Designing a minibinder against a NIPSNAP domain-containing protein from Aquiluna

Target sequence: MRTFQLRRYDIAEGKMPEFTAWLDQTLIPVRKQFGFQIEFRLIETKANRFIWCVSLPGDEAEFLKVQDAYAASAERAAAFESFPECIESSEIGFVEALDLSK

Starting binder sequence: MSRRKRRRVRRLIKKAIRLLEELIEKFKESGGSEENIESIEEALEILEYGKEDYESVEEAAEYIREVARNYEGKEDRYLSKILRTFEKILKLLR

Predicted structure:
Amino acid sequence: MRTFQLRRYDIAEGKMPEFTAWLDQTLIPVRKQFGFQIEFRLIETKANRFIWCVSLPGDEAEFLKVQDAYAASAERAAAFESFPECIESSEIGFVEALDLSK
Amino acid sequence: MSRRKRRRVRRLIKKAIRLLEELIEKFKESGGSEENIESIEEALEILEYGKEDYESVEEAAEYIREVARNYEGKEDRYLSKILRTFEKILKLLR
Repeated sequence: MRTFQLRRYDIAEGKMPEFTAWLDQTLIPVRKQFGFQIEFRLIETKANRFIWCVSLPGDEAEFLKVQDAYAASAERAAAFESFPECIESSEIGFVEALDLSK
Repeated sequence: MSRRKRRRVRRLIKKAIRLLEELIEKFKESGGSEENIESIEEALEILEYGKEDYESVEEAAEYIREVARNYEGKEDRYLSKILRTFEKILKLLR
């Protein structure tokens, strides 16, 4: 069983290249260090919106335990020292992955 | 608990209070979620007027964890620092 979390960000005009470079080079390695799997990353170009999904083994309670440790970690804090401060709004939620073969 | 350890706990709680006060101001300036502002205010009230014990500090920390679970944005740096400060306090009080 895996728990999936969808994250949707409205990115400041002109900042998408800077945000994605920072995410890929700096934040995703830290997420992976904590065991997060990156399911996909998408740019919704006309809305200037970044959409991505992370997952962890186990249920929602187990996910939140790892999430809380990650959120309080020195590694995440260090990654955010170079954050381009370009997220204008966010919507975050748990989602279910549907089996495409069904 | 030793006198030195108690003094360190008090310093860290004062630091957390300052960080929470700053975070409230920044969320209000940026039009942050009313629910998140209320959670931060609850945590601040607990630290200002509650006992300096594990149970009270853990309750305050949980309010801030809820904010971090549903927020991503400009104030992530402050949230991270607050959560790390809570972890240090809780480790000392454990």

All structures and binding effects described here were predicted by computation, and none was measured.

1. The starting design was the first template. In R65L+A68D, binder R65 had rested against target D68, while binder A68 had grazed target Q67. Predicted affinity was much lower. No reliable binding arrangement emerged, so contacts could not explain the drop, though removing a positive charge and adding a negative one near a target aspartate may have been unfavorable.

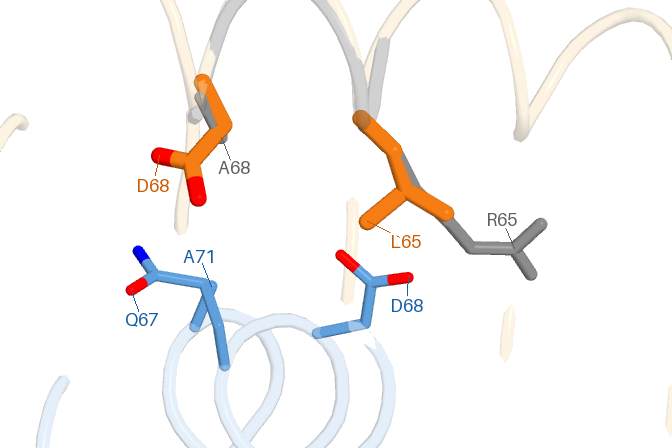
R65L+A68D overlaid on the template's pose near target Q67, D68 and A71, with old side chains gray, new ones orange and target residues blue. Each close-up shows one of several predicted models, with close polar atoms joined by dashes; only those that persist from model to model count as bonds in the text.

2. N70D+R77H changed binder N70, which lightly touched target S90 and I92, and binder R77, which hydrogen-bonded to the backbone of target F80 and E81 and formed a salt bridge with E85. The variant was predicted to diminish binding greatly. D70 kept the faint contacts, but H77 only brushed target F80 and E85. The lost bonds or the added negative charge could have been responsible.

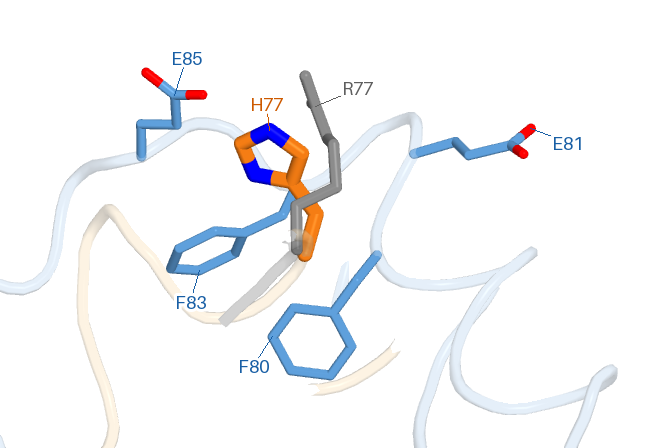
R77H beside target F80, E81, F83 and E85.

3. In E72Y+L83A, binder E72 had formed salt bridges with target R7 and R76, packed against Y9 and made a backbone hydrogen bond to S90. Binder L83 had covered target A71 and A72. The variant came out far behind in the prediction. Its placement was uncertain, but it had given up both a charge suited to arginines and a leucine suited to a small nonpolar patch.

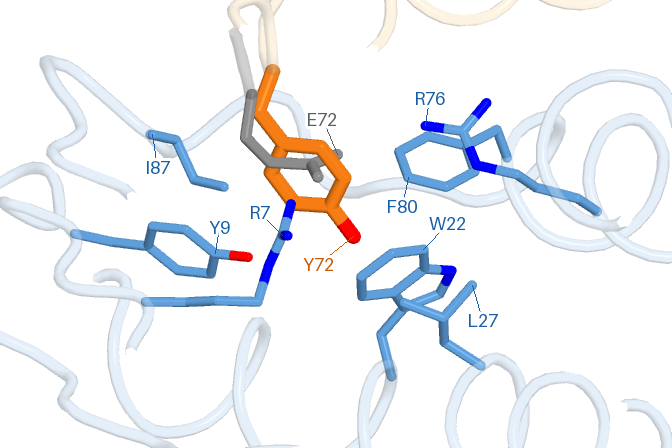
E72Y among target R7, Y9, W22, L27, R76, F80 and I87.

4. S33P+R77Y paired a binder loop serine that had no consistent target contact with the arginine that bonded to target F80, E81 and E85. A weaker binder was expected. P33 stayed off the interface, and Y77 merely lay against target E81. A new hydrogen bond from binder S80 to target R76 apparently did not offset the losses, although the proline might also have affected the fold.

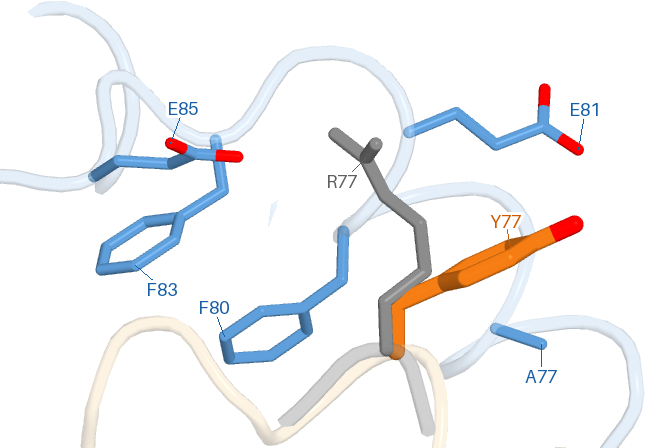
R77Y near target A77, F80, E81, F83 and E85.

5. K74I+R77Y combined the same tyrosine with a change at binder K74, which had skimmed target E85 and I87. Predicted affinity fell far below the template's. I74 leaned on target E85, and Y77 again on E81. The larger drop than in variant 4 suggested a cost to removing both positive charges near these glutamates.

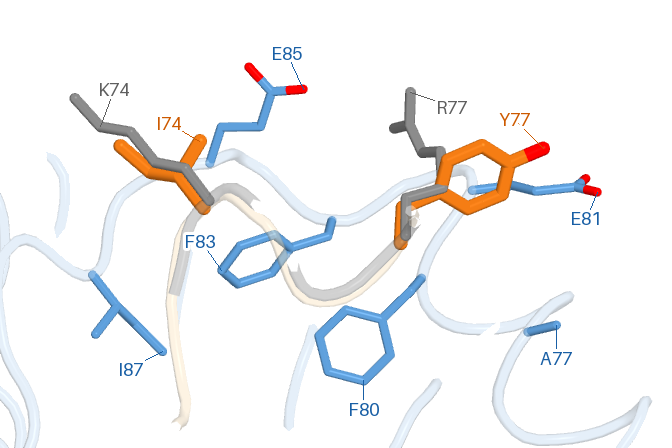
K74I+R77Y with target A77, F80, E81, F83, E85 and I87.

6. R77Q+E87V replaced the same binder arginine along with binder E87, which had only slight contact with target A72. This pair was predicted to boost binding and became the template. Q77 just reached target F80, and V87 still only grazed target A72, so the contacts did not explain the gain. Shedding an acid near an acidic target surface may have helped, but neither substitution was tested alone. The bonds of binder R77 were evidently dispensable in this combination.

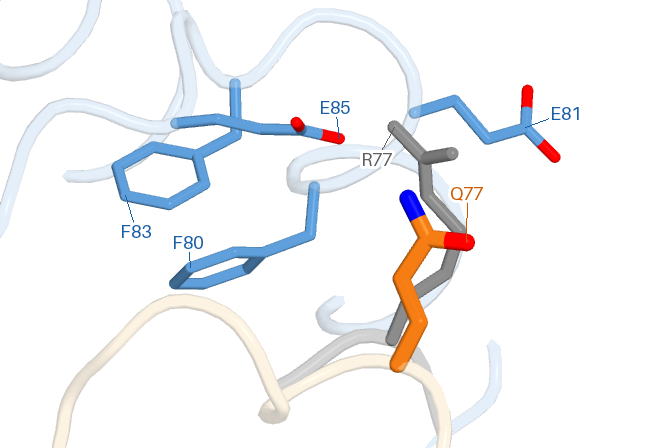
R77Q facing target F80, E81, F83 and E85.

7. E72Q+L83N altered the binder glutamate that paired with target R7 and R76 and the leucine over target A71 and A72. The variant was expected to be a much weaker binder. Q72 hydrogen-bonded to target R7 and Y9 and kept the Y9 packing and S90 backbone bond, but lost the salt bridges. N83 contacted only target A72. A polar amide probably made a poor cover for the alanines, and the lost charge may have added to the cost.

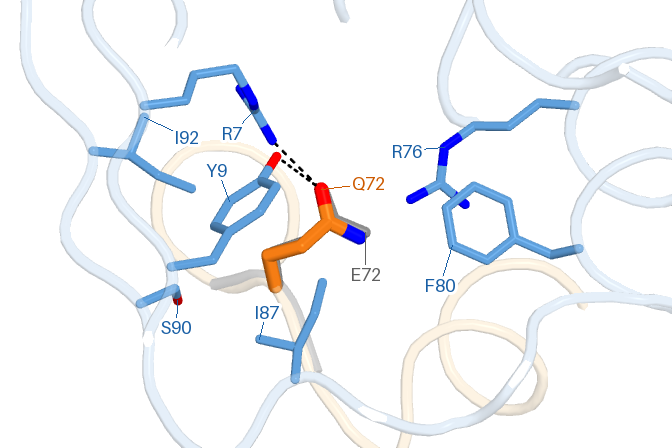
E72Q among target R7, Y9, R76, F80, I87, S90 and I92.

8. E72D+L83R shortened the binder acid that reached target R7 and R76 and put a charge in place of the leucine on the alanine pair. Predicted affinity was far lower, and no dependable complex was obtained. Aspartate may have lacked reach, or arginine may have been too polar for the alanines.

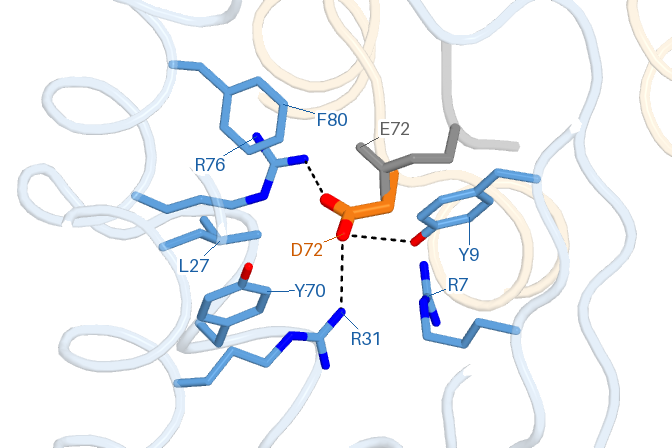
E72D with target R7, Y9, L27, R31, Y70, R76 and F80.

9. E72V+V87A removed the glutamate's salt bridges and trimmed the binder valine that brushed target A72. The prediction was about level with the template, which was retained. V72 packed against target Y9, F80 and I87, while A87 had no lasting contact. Nonpolar packing seemed able to stand in for charge at binder position 72, which cast more suspicion on the L83 substitutions in variants 3, 7 and 8.

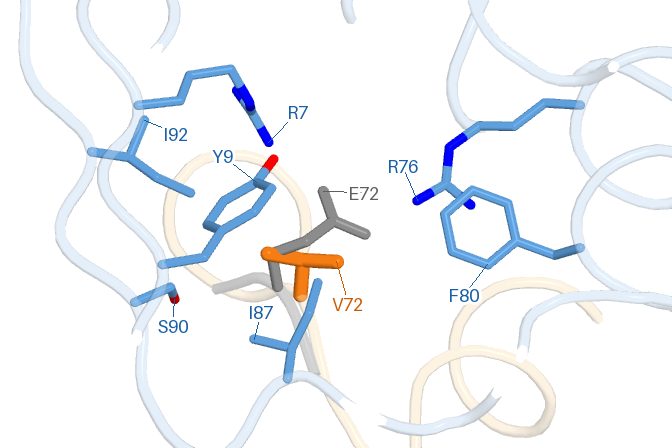
E72V among target R7, Y9, R76, F80, I87, S90 and I92.

10. In K74Y+D76M, binder K74 had lightly touched target E85, and binder D76 had formed a salt bridge with target R76 while lying against F80. The variant came out far behind in the prediction. Y74 packed against target E85 and E88, M76 kept the F80 contact, and binder S80 engaged target R76 and A77. The extra packing apparently could not repay the loss of two charges that complemented the target.

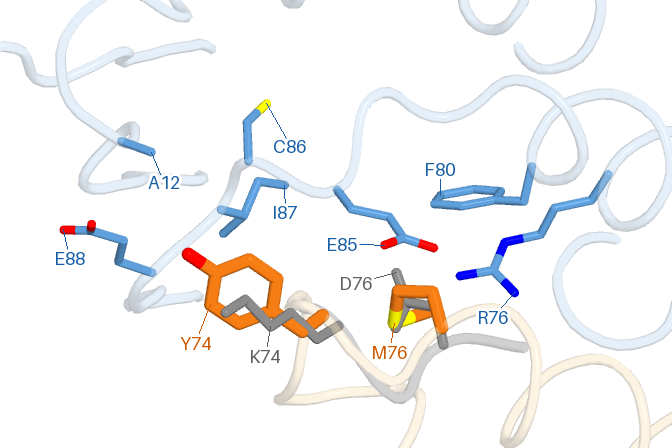
K74Y+D76M near target A12, R76, F80, E85, C86, I87 and E88.

11. R65D+D76A replaced the binder arginine beside target D68 and the binder aspartate paired with target R76. It was predicted to diminish binding sharply. The binder could not be placed with confidence. Repulsion between binder D65 and target D68 was a plausible cause, as was the missing salt bridge.

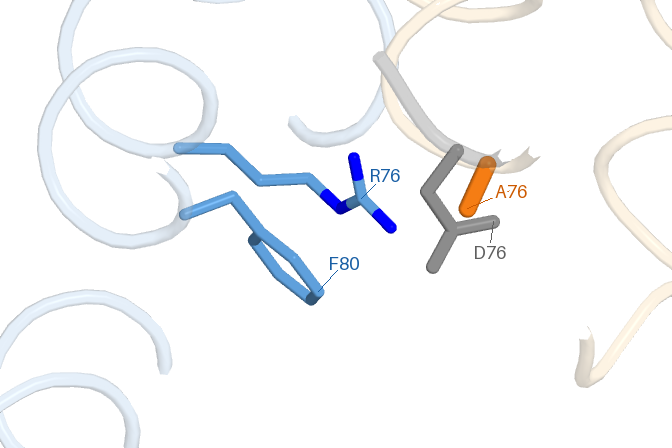
D76A overlaid on the template's pose beside target R76 and F80.

12. In R69E+L83M, binder R69 had packed against target L64 and formed a salt bridge with target D68, and binder L83 had covered the two alanines. A much weaker binder was expected. No trustworthy arrangement was found. Since methionine remained nonpolar, the charge reversal next to target D68 was the likelier cause.

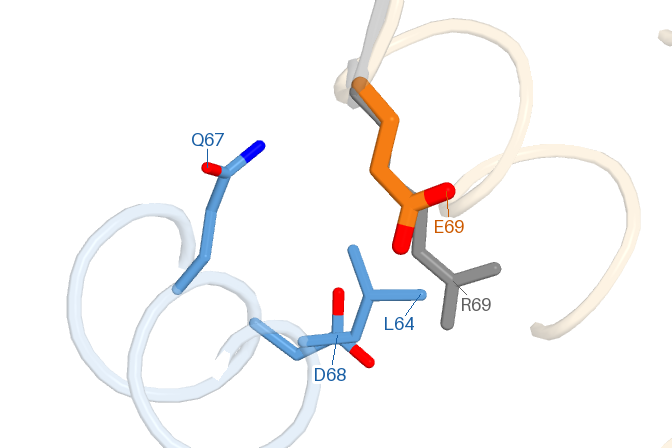
R69E overlaid on the template's pose near target L64, Q67 and D68.

13. Y71K+R84Q changed binder Y71, in marginal contact with target S90 and I92, and binder R84, which lay against target A72. Predicted affinity dropped steeply. K71 made no persistent contact, Q84 sat against target A74, and binder S80 engaged target R76 and A77. These small changes did not explain so large a loss; the tyrosine may have supported the loop carrying binder E72.

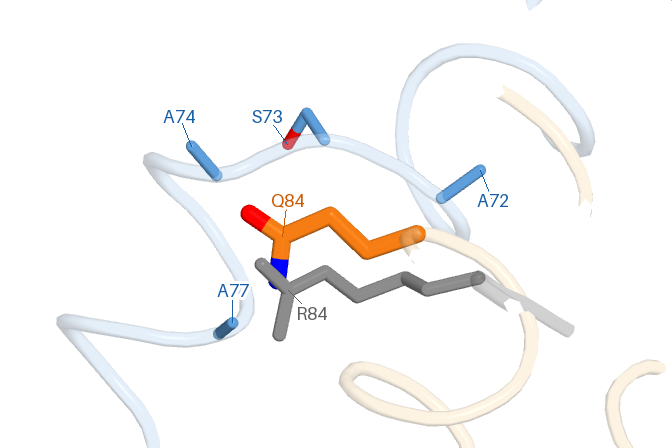
R84Q beside target A72, S73, A74 and A77.

14. A68D+D76A added an acid where binder A68 had grazed target Q67 and removed the one that contacted target R76 and F80. The variant came out ahead in the prediction and became the template. Binder D68 now formed the salt bridge with target R76, and binder A76 kept the packing on target F80. Binder E72 lost its bridge to target R76 but gained contact with F80, while binder S80 hydrogen-bonded to target R76 and packed against A77.

Moving the acid probably kept the arginine satisfied while giving the phenylalanine a less polar neighbor. Each substitution had earlier lost ground alongside a change at binder R65, which pointed to that arginine's importance, although the two might also have needed each other.

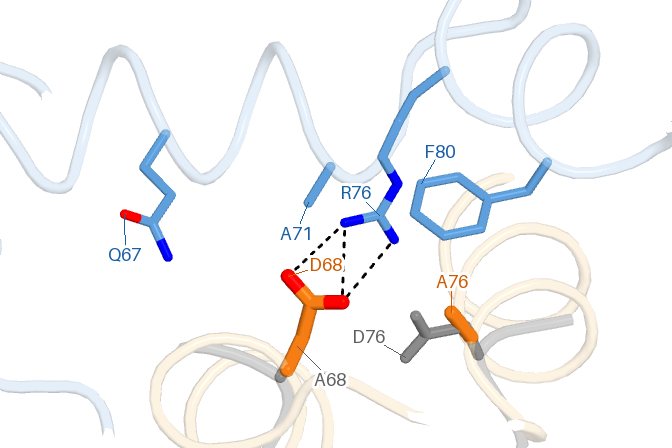
A68D+D76A with target Q67, A71, R76 and F80.

15. L79A+L83K replaced two binder leucines, the first just touching target R76 and the second covering target A71 and A72. Predicted affinity was much lower. No clear binding position emerged. Lysine was probably a poor match for the alanines, and shortening L79 may have loosened the binder's own packing.

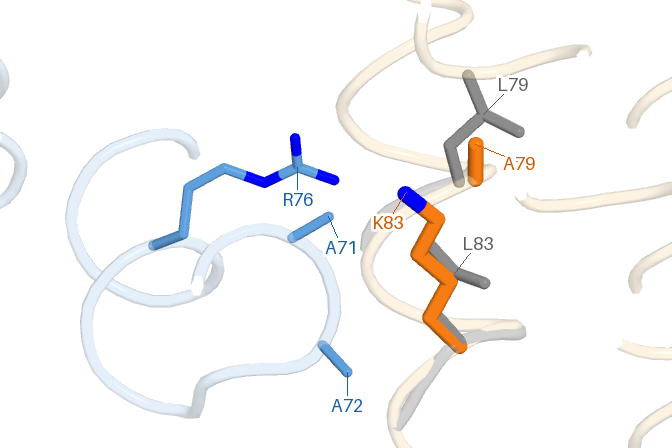
L79A+L83K overlaid on the template's pose near target A71, A72 and R76.

16. R65D+V87R changed the binder arginine on target D68 and the valine at the edge of target A72. The pair was predicted to diminish binding substantially. The binder adopted a different orientation, with D65 off the interface and R87 forming a salt bridge to target D68. That aspartate seemed to favor a positive partner, but supplying one from elsewhere did not make up for the change.

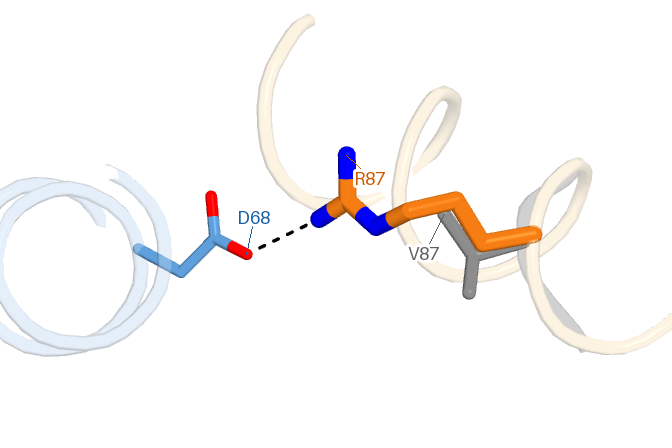
V87R beside target D68, with the old binder overlaid on the new pose.

17. R69K+L83F kept the charge of the binder residue contacting target L64 and D68 and enlarged the one on the alanine pair. The variant was expected to be a weaker binder. The binder shifted, and K69 moved to a backbone hydrogen bond with target S90 and packing against I92, while F83 still covered both alanines. Binder R65 took up a salt bridge with target D68 and new hydrogen bonds formed, but binder E72 lost its bridge to target R7. Even these chemically mild changes appeared to disturb the fit.

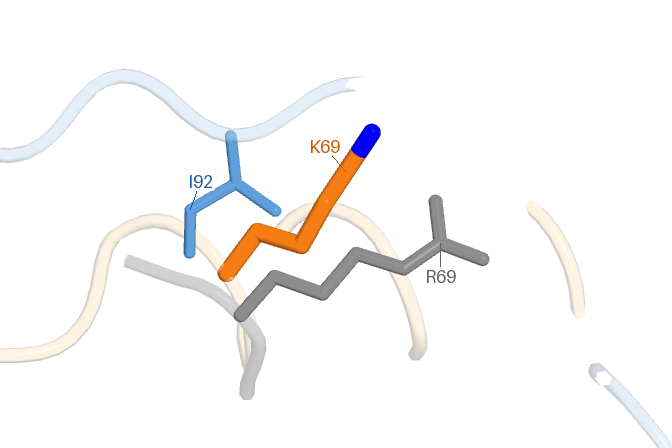
R69K near target I92, with the old binder overlaid on the new pose.

18. In E72A+L83F, binder E72 had paired with target R7, packed against Y9, F80 and I87, and made the S90 backbone bond; binder L83 had covered the alanines. The variant finished far behind in the prediction. F83 kept the leucine's contacts, but binder A72 only brushed target F80 and F83. Binder R65 replaced R69 as the salt-bridge partner of target D68, and binder S80 lost its bond to target R76. Alanine probably offered neither glutamate's charge nor valine's packing.

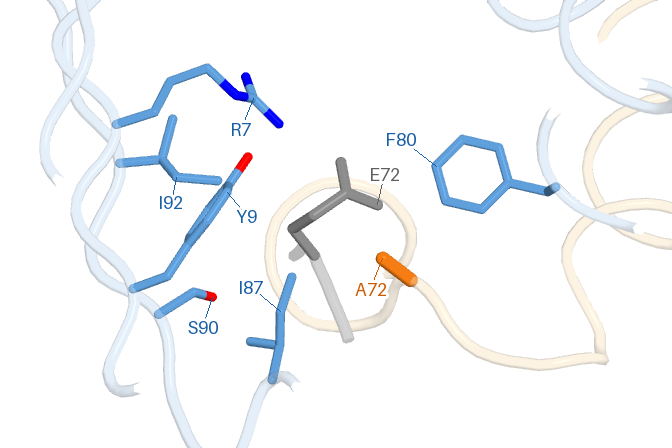
E72A among target R7, Y9, F80, I87, S90 and I92.

The best design was variant 14, carrying A68D+D76A+R77Q+E87V. Its predicted affinity was much higher than the starting design's, and its interface was modelled with confidence.

Final binder sequence: MSRRKRRRVRRLIKKAIRLLEELIEKFKESGGSEENIESIEEALEILEYGKEDYESVEEAAEYIREVDRNYEGKEAQYLSKILRTFVKILKLLR

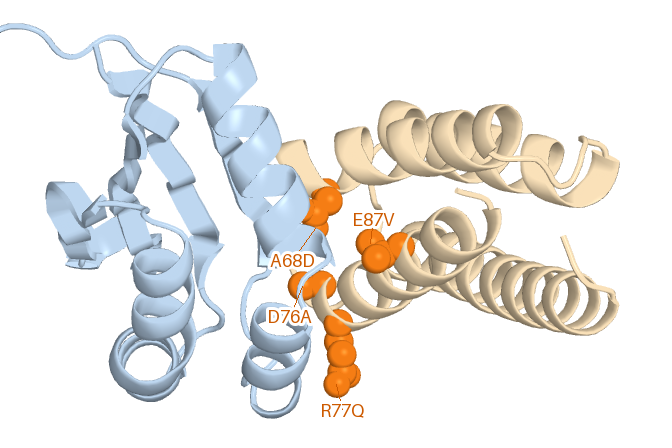
The final complex, with the target pale blue, the binder pale orange and side chains that differ from the start as orange spheres.

Because substitutions came in pairs, the preferences of single positions remained inferences. The predictions favored arginines at binder positions 65 and 69, near target D68 and L64, and disfavored acids there. They favored leucine at binder 83 over target A71 and A72: every variant replacing it lost ground, whether the replacement was small, polar, charged or another large nonpolar residue. Binder position 72 seemed to need a side chain that packed against target Y9, F80 and I87, either glutamate, which also paired with target R7, or valine.

Around target R76 and F80, the predictions favored aspartate at binder 68 together with alanine at 76, supported by binder S80. They also favored glutamine at binder 77 together with valine at 87, and keeping binder Y71, K74 and R84. The changes to avoid were those that left target R76 without an acidic partner, put polar groups on the alanine patch, or added bulk at the expense of complementary charge.